The target was the 3'-5' exoribonuclease Rv2179c-like domain-containing protein from Sphingobium.

Target sequence: MNDIETLGTGDDALITSIGAVKFNANGIISVFHQGIDPVNAQALGLKLDARTVFWWFDEERADARRALLSLPRHPLAVVLQRYREWYGDESLPTWGNGASFDNVLMRSAFRAAGHEMPWDFRFDRCYRTMKSLPGAPRMERSGVHHDALDDARSQALHLIDIAKHLGVPL

Starting minibinder: NEKLKKKLEAIIKKMDEVIVIRAFSLLELVKAMEKKVGKNSEAYKKTKKEIKEFKKYAIKMEKTKDKIKKKIKKLN

In silico complex, binder last:
């Protein structure tokens, strides 16, 4: 499960952090959480949007702002190499909320950095689709999420619950 | 036309670089002010004014970039 923080809304939006979890039916196996140097990412061709940037200045976003700024930031290529090493050598079902957002942003980021994607596009999976299915339980908590890792973890746990209730494999 | 198109694209890229640098510098200042001073302090009030000025600047730059993008499209 991927969750991406951004300064834009397009397919090639400037990403500022990556939160991700590996999981199975039994729970979370391992986690990834890294910050991206936004000047470096912009220099590599990722795009910002002013309204998205303004979101980070809202008084209600103080916790999200602190979480973003407390996360050490590294060049995009370095972060993506670390992600690829964490991800492994073979394509896995790779979930986004939705796949047309998180997984597309990841693909654009890998292209901008000149790195190959760690998964084949046929392994793209959409959490947003799963939570919309008839009989899918709603997420038990809609509590405050402070960063991309917390969001990715919560979505993965919810997806495990959905799969159990619907009787489908992950 | 290709040389001019690349120059205009470089200008857009530089404008975005300035926006990113200013945004993060100001976010760090906001974080420091929220932690160390009261919301009624002169330093905090000045910081909120700087946020307002940054937003005005960023909106103006978005409009200018749109004009440049239109010019680039005409060169294709």
């Amino acid at each position: 499960m991927n969750d991406i923080e951004t300064l834009g809304t397009g397919d090639d939006a400037l990403i500022t952090s990556i939160g991700a979890v590996k999981f199975n039916a039994n729970g979370i196996i391992s986690v990834f959480h890294q910050g991206i140097d936004p000047v470096n990412a912009q220099a590599l061709g990722l795009k910002l949007d002013a309204r998205t940037v303004f979101w980070w200045f809202d008084e209600e976003r103080a916790d999200a702002r602190r979480a973003l700024l407390s996360l050490p930031r590294h060049p995009l290529a370095v972060v993506l190499q670390r992600y690829r090493e964490w991800y492994g050598d073979e394509s896995l079902p790779t979930w986004g909320n939705g796949a047309s957002f998180d997984n597309v942003l990841m693909r654009s980021a890998f292209r901008a950095a000149g790195h190959e994607m760690p998964w084949d596009f046929r392994f793209d999976r959409c959490y947003r689709t799963m939570k919309s299915l008839p009989g899918a339980p709603r997420m038990e908590r809609s509590g405050v999420h402070h960063d991309a890792l917390d969001d990715a973890r919560s979505q993965a746990l919810h997806l495990i619950d959905i799969a159990k209730h619907l009787g489908v494999p992950l | 036309n290709e040389k001019l198109k690349k120059k205009l694209e470089a200008i857009i890229k530089k404008m975005d670089e300035v926006i990113v640098i200013r945004a993060f510098s100001l976010l760090e200042l906001v974080k420091a002010m929220e932690k160390k001073v009261g919301k009624n302090s002169e330093a905090y009030k000045k910081t909120k004014k700087e946020i307002k000025e940054f937003k005005k600047y960023a909106i103006k730059m978005e409009k200018t970039k749109d004009k440049i993008k239109k010019k680039i499209k005409k060169l294709n």

All structures and binding outcomes described here came from computational prediction, and none was measured in an experiment.

## Step 1: E17Y+K55V

With E17Y+K55V, the binder was predicted to bind far more weakly than the starting design, which remained the running best. On the first helix, Glu17 had only grazed the target's Val39 and Gln42, whereas tyrosine packed against Val39. On the second, Val55 met the target's Phe54 as lysine had. The binder's Lys13 and Val20 lost packing against target Ala43 and Gln42, respectively, but these changes hardly explained so large a drop.

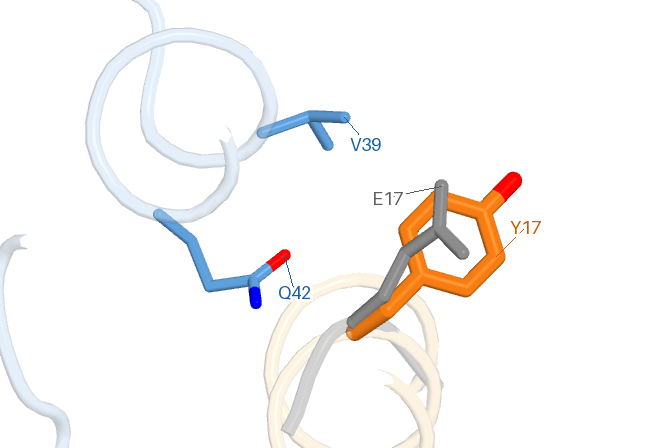
E17Y beside target Val39 and Gln42, with the old side chain in gray, the new one in orange and target residues in blue. Throughout, dashed lines are the polar contacts of just the one model drawn; a bond that most other predictions lack is treated as absent in the text.

## Step 2: V20I+K31V

V20I+K31V was expected to enhance affinity and became the running best. Val20 had rested on the target's Pro38, Val39 and Gln42, and the longer isoleucine also reached Leu14 and Leu48. Further along the first helix, Val31 kept the lysine's contacts with target Arg66 and Leu69 and added Arg65. Fuller hydrophobic packing and the removal of a positive charge beside arginines were both plausible contributors.

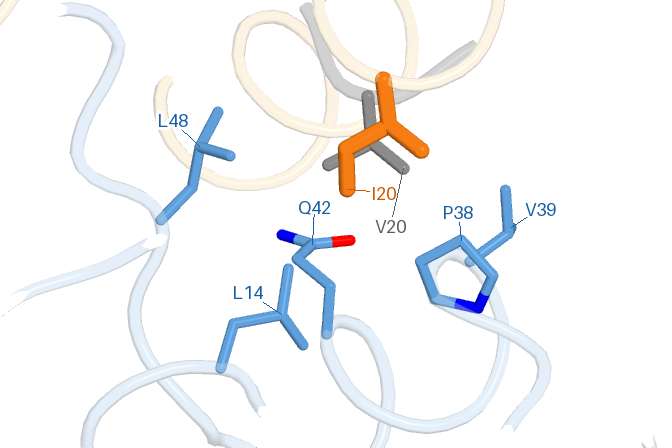
V20I among target Leu14, Pro38, Val39, Gln42 and Leu48.

## Step 3: I20V+F24K

For I20V+F24K, the prediction was much weaker binding, and the pair was dropped. Returning to valine gave up the target's Leu14. The binder's Phe24 had lain against target Leu7, Pro38, Leu68, Leu69 and Arg73; lysine kept only Pro38 and formed a salt bridge with Asp37. An exposed ion pair was probably poor compensation for the lost hydrophobic packing, although the substitutions were not tested separately.

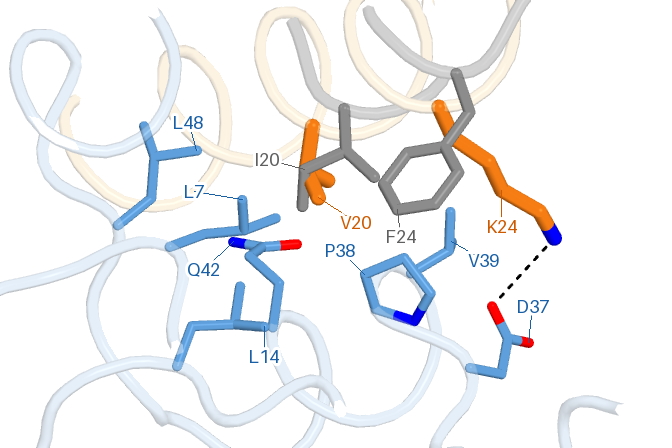
I20V+F24K with target Leu7, Leu14, Asp37, Pro38, Val39, Gln42 and Leu48.

## Step 4: D16T+E17R+F24Y+L29A

The design carrying D16T+E17R+F24Y+L29A was predicted to bind more tightly and took over as the running best. Tyr24 kept an aromatic ring against the target's Pro38, Leu68, Leu69 and Arg73, though it lost Leu7. The binder's Thr16 packed on target Gln42 and Leu48 as aspartate had, Arg17 took over the glutamate's contact with Val39, and position 29 made no lasting contact before or after.

Elsewhere, the binder's Tyr44 gained a hydrogen bond to target Glu59, while Ile20 slipped off Leu14 and Val39. Removing acidic side chains near nonpolar surface may have helped, but no single substitution could be credited.

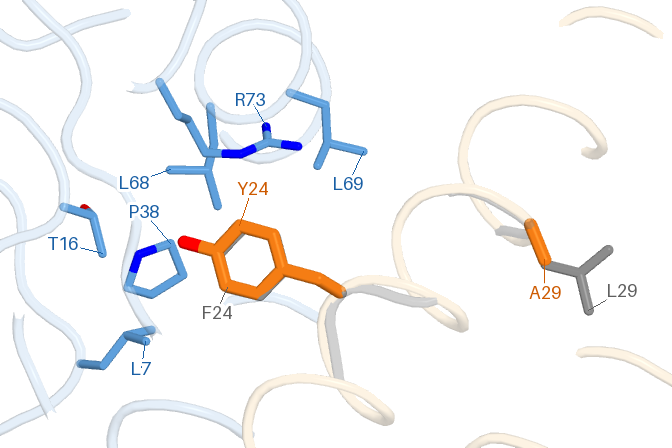
F24Y+L29A with target Leu7, Thr16, Pro38, Leu68, Leu69 and Arg73.

## Step 5: K35E+E50K+I51V+I59T

K35E+E50K+I51V+I59T left predicted affinity essentially unchanged and was not kept. Glu35 settled against the target's Arg66, which lysine had only brushed, and binder position 50 stayed clear of the interface. Val51 still met target Phe57, but Thr59 largely gave up the isoleucine's contact with target Phe54, and the hydrogen bond from the binder's Tyr44 disappeared. These changes were presumably minor or offset one another.

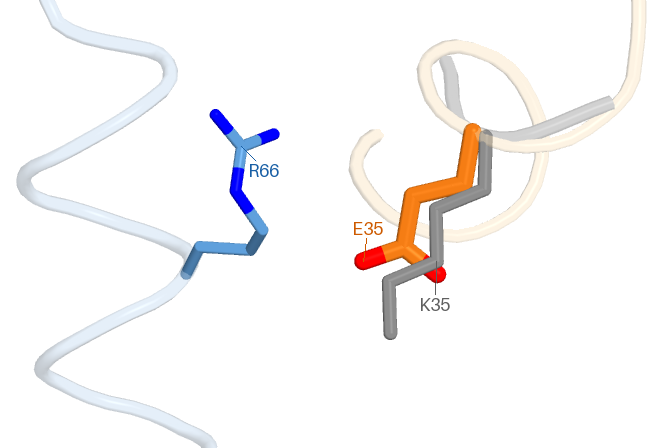
K35E next to target Arg66.

## Step 6: Y44A+F54Y

No real change in affinity was expected from Y44A+F54Y, so the running best stood. Alanine removed the hydrogen bond from binder position 44 to target Glu59, suggesting that this bond was dispensable. The binder's Tyr54 lay against the target's Val53, Phe54 and Phe57 just as phenylalanine had, apparently with room for its hydroxyl.

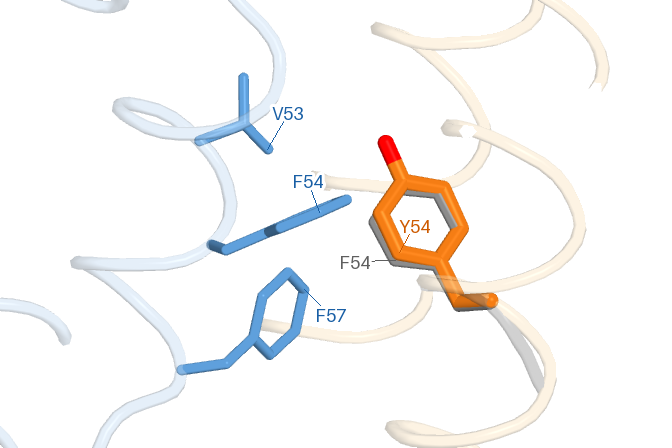
F54Y against target Val53, Phe54 and Phe57.

## Step 7: E34Y+E62W

E34Y+E62W was expected to reduce affinity and was set aside. The binder's Glu34 had formed a salt bridge with target Arg65, whereas tyrosine only skimmed Arg65 and Glu59. On the second helix, Trp62 extended the glutamate's contact with target Ala50 to Leu48 and Asp49. Meanwhile the binder's Ile19 left target Leu48, and Val30 left target Phe57 as Ala23 moved onto it. The lost salt bridge, or a shift caused by the bulky rings, may have outweighed the new packing.

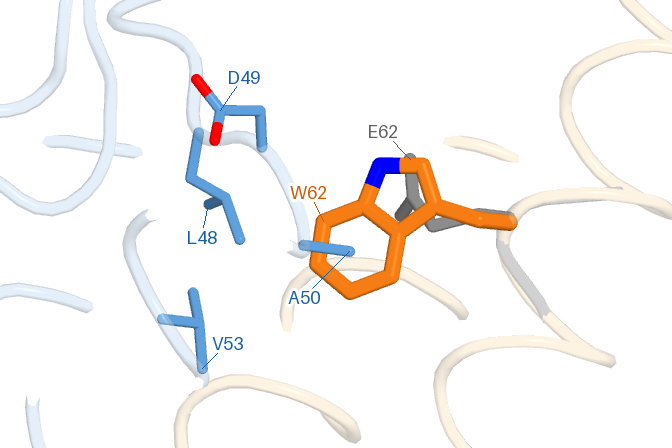
E62W near target Leu48, Asp49, Ala50 and Val53.

## Step 8: K13N+A58V

Tighter binding was predicted for K13N+A58V, which became the running best. Ala58, on the second helix, had touched only the target's Phe54, and valine reached Ala50 as well. Asn13 scarcely met target Gln42, giving up the hydrogen bonds that Lys13 had made with Gln42 and Ala43. The binder's Phe54 also withdrew from target Val53 and Phe54, and its Glu62 from Ala50. Better filling of a nonpolar gap by valine was a reasonable guess, but the contacts did not clearly account for the gain.

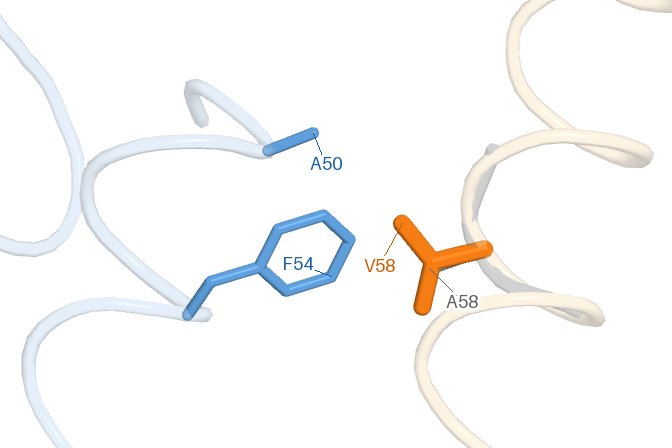
A58V beside target Ala50 and Phe54.

## Step 9: I51V+K60E

The I51V+K60E variant was predicted to bind about as tightly as the running best and was not adopted. Valine preserved the isoleucine's contact with target Phe57, and binder position 60 had no stable partner with either charge. The binder's Lys35 came off target Arg66 at no evident cost.

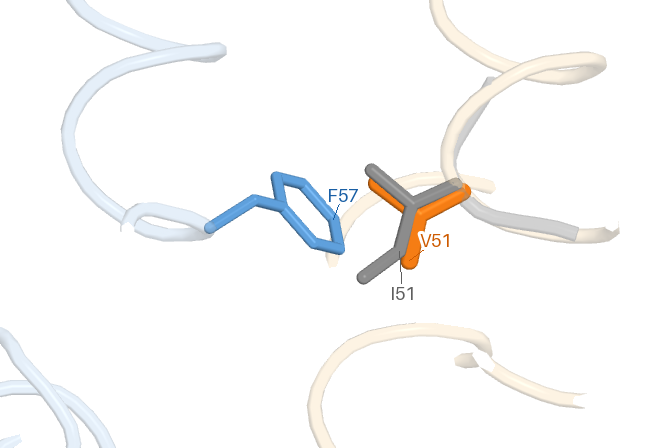
I51V against target Phe57.

## Step 10: F54M+V58A

With F54M+V58A, the binder was predicted to bind more weakly, and neither substitution was retained. Met54 kept the target's Phe57 and added Val53, but Ala58 lost Ala50. Polar contacts were reshuffled: the binder's Asn13 and Glu34 gained a backbone hydrogen bond to target Gln42 and a salt bridge to Arg66, respectively, while its Tyr44 let go of Glu59. The result fitted a preference for valine at 58, though exchanging a rigid ring for flexible methionine could also have mattered.

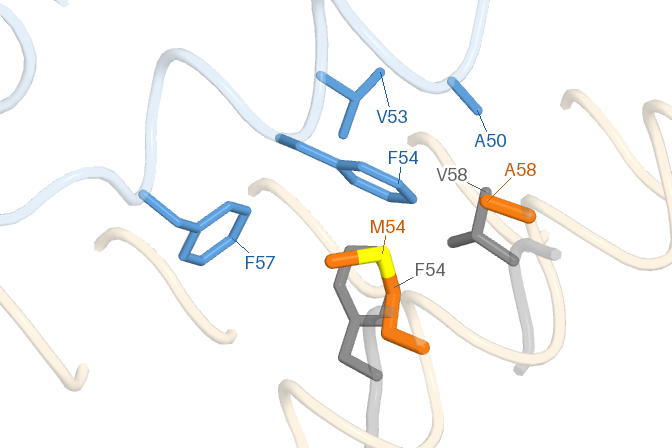
F54M+V58A with target Ala50, Val53, Phe54 and Phe57.

## Step 11: K35E+G38P

K35E+G38P was expected to leave affinity much as it was, and the running best stayed. Glu35 turned the lysine's packing against target Arg66 into a salt bridge, while binder position 38, in the loop between the helices, remained away from the target. Water probably competed for the new ion pair, limiting its value.

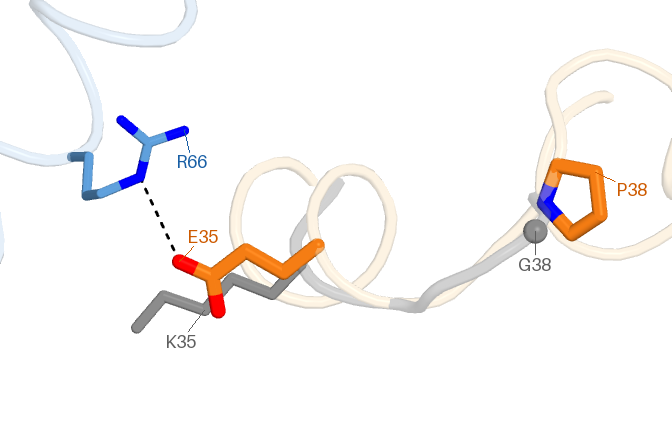
K35E+G38P, shown with target Arg66.

## Step 12: E28Y+N40D

Predicted affinity hardly moved with E28Y+N40D, which was not carried forward. Tyr28 packed against target Leu69, as glutamate had, and added a hydrogen bond to Arg73. Position 40, in the binder's loop, made no persistent contact as either residue. The extra bond brought no apparent benefit.

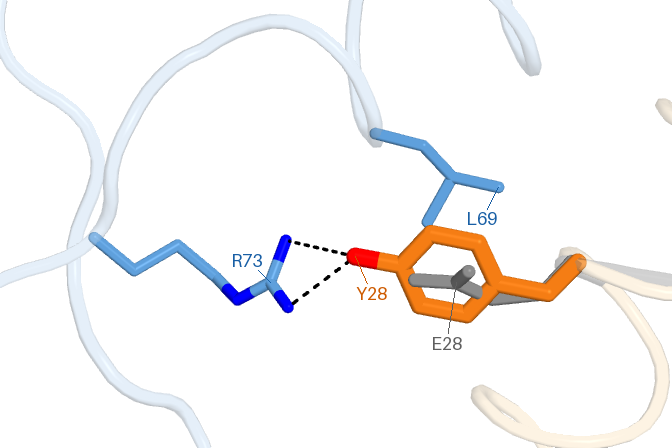
E28Y beside target Leu69 and Arg73.

## Step 13: Y24R+V30D+K48Y+F54I

Y24R+V30D+K48Y+F54I was expected to reduce affinity sharply and was discarded. The binder could not be placed reliably, so only its former contacts could be read. Tyr24 had covered the target's patch around Pro38 and Leu69, Val30 and Phe54 had both met target Phe57, and Lys48 had paired with target Glu59. Charges at the nonpolar positions 24 and 30 were a likely problem, though the blame could not be divided.

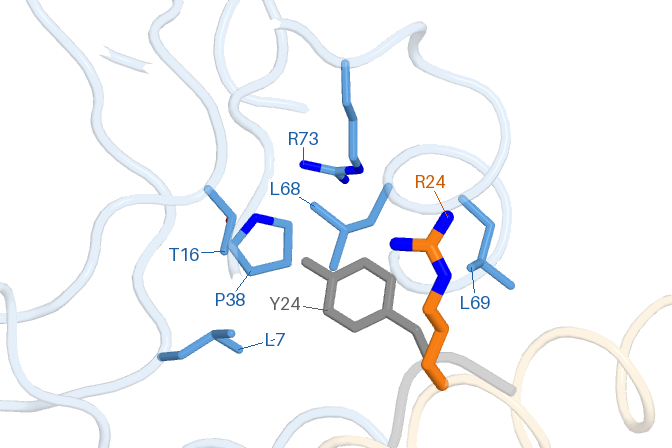
Y24R with target Leu7, Thr16, Pro38, Leu68, Leu69 and Arg73.

## Step 14: E28Y+K60E

For E28Y+K60E, binding was predicted to match the running best, which stayed in place. Tyrosine again kept the glutamate's contact with target Leu69 and hydrogen-bonded to Arg73, while binder position 60 remained outside the interface. The same result with a different companion suggested that Tyr28 itself was neutral.

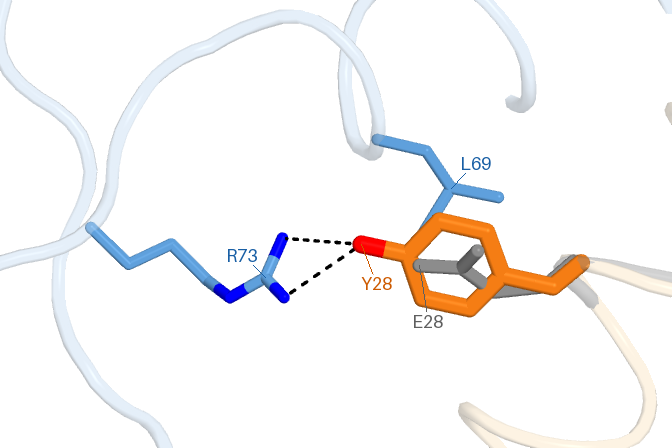
E28Y with target Leu69 and Arg73.

## Step 15: I51V+K70A

I51V+K70A had no appreciable effect on expected affinity and was passed over. Val51 again stood in for isoleucine against target Phe57, and neither residue at binder position 70 engaged the target. As in step 9, the binder's Lys35 left target Arg66 without evident penalty.

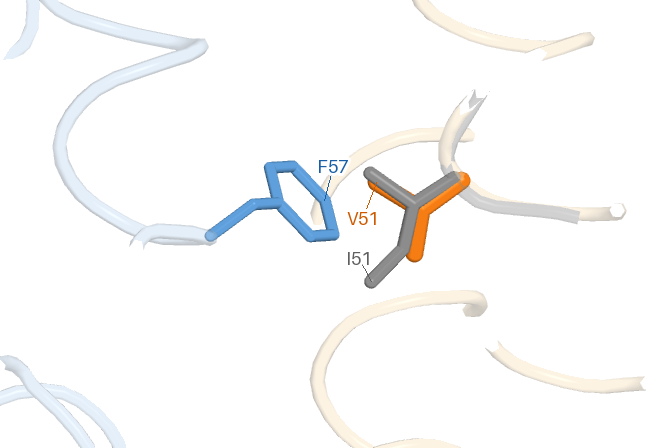
I51V next to target Phe57.

## Step 16: M15I+E28Y

The binder with M15I+E28Y was predicted to bind neither more tightly nor more weakly, and the running best held. Position 15 had no regular target contact as either residue, and Tyr28 once more added a bond to target Arg73 while keeping Leu69. The salt bridge between binder Lys48 and target Glu59 disappeared, hinting that it was not essential.

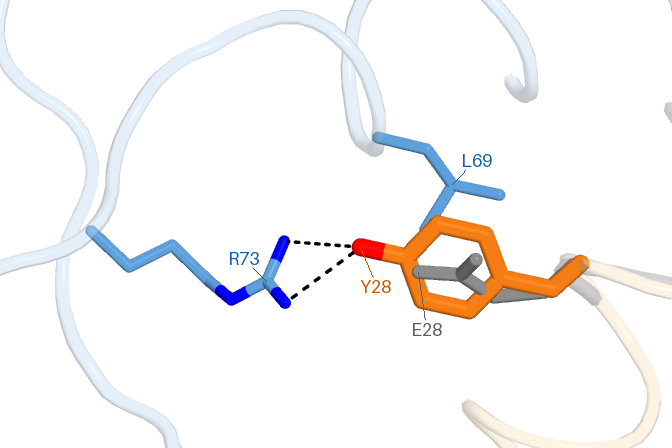
M15I's companion substitution, E28Y, near target Leu69 and Arg73.

## Step 17: Y24D+L27F+I51K+V58I

Far weaker binding was predicted for Y24D+L27F+I51K+V58I, and it was not kept. No trustworthy binding arrangement emerged. Aspartate replaced the ring that had covered the target's Pro38 patch, and lysine replaced the isoleucine on target Phe57. The binder's Leu27, previously fitted among target Trp56, Phe57, Arg65 and Leu69, grew larger, as did its Val58 beside Ala50 and Phe54. Buried charge, crowding or both could have been responsible.

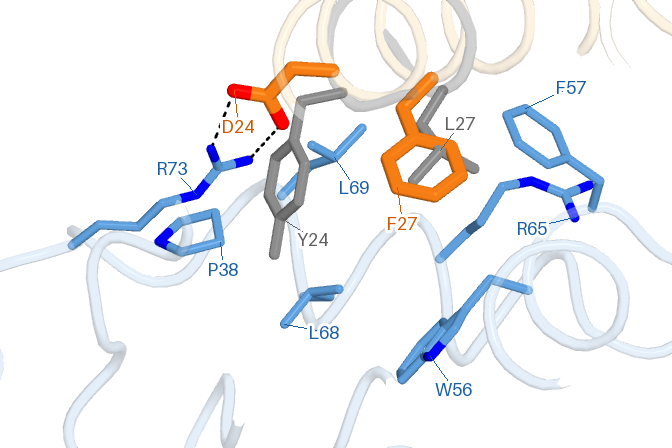
L27F+Y24D with target Pro38, Trp56, Phe57, Arg65, Leu68, Leu69 and Arg73.

## What the predictions favored

The best design overall came from step 8 and carried K13N+D16T+E17R+V20I+F24Y+L29A+K31V+A58V. It was predicted to bind far more tightly than the starting design, with a confidently modelled interface.

Final sequence: NEKLKKKLEAIINKMTRVIIIRAYSLLEAVVAMEKKVGKNSEAYKKTKKEIKEFKKYVIKMEKTKDKIKKKIKKLN

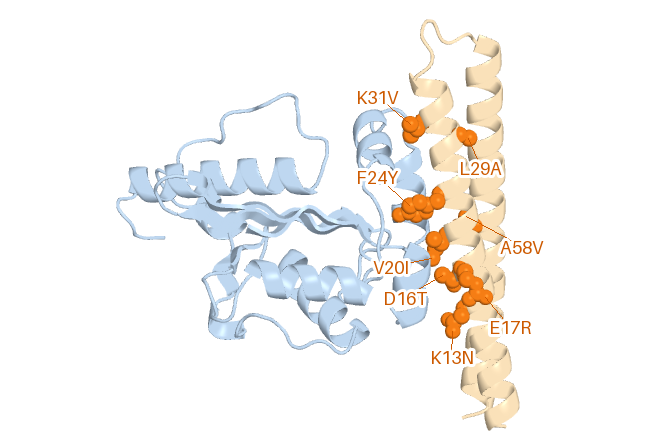
The whole final complex, with the target in pale blue, the binder in pale orange and the side chains that differ from the start as orange spheres.

The predictions favored a largely hydrophobic face spanning both helices. On the binder's first helix, this meant isoleucine at 20 against target Pro38 and Leu48, an aromatic ring at 24 against Pro38, Leu68 and Leu69, and aliphatic side chains at 27, 30 and 31 around target Phe57, Arg65 and Leu69. On the second, it meant isoleucine or valine at 51 and an aromatic ring at 54 against target Phe57, with valine at 58 against target Ala50 and Phe54. The binder's Glu34 seemed worth keeping opposite target Arg65.

Extra polar bonds from binder positions 28 and 35 brought no predicted gain, and substitutions at 15, 38, 40, 50, 60 and 70, away from the target, were tolerated. The predictions argued most against charge on the hydrophobic face: every design with a charged residue at 24 was expected to bind far more weakly, though each carried other substitutions too. The combinations of Tyr17 with Val55 and of Tyr34 with Trp62 were also disfavored.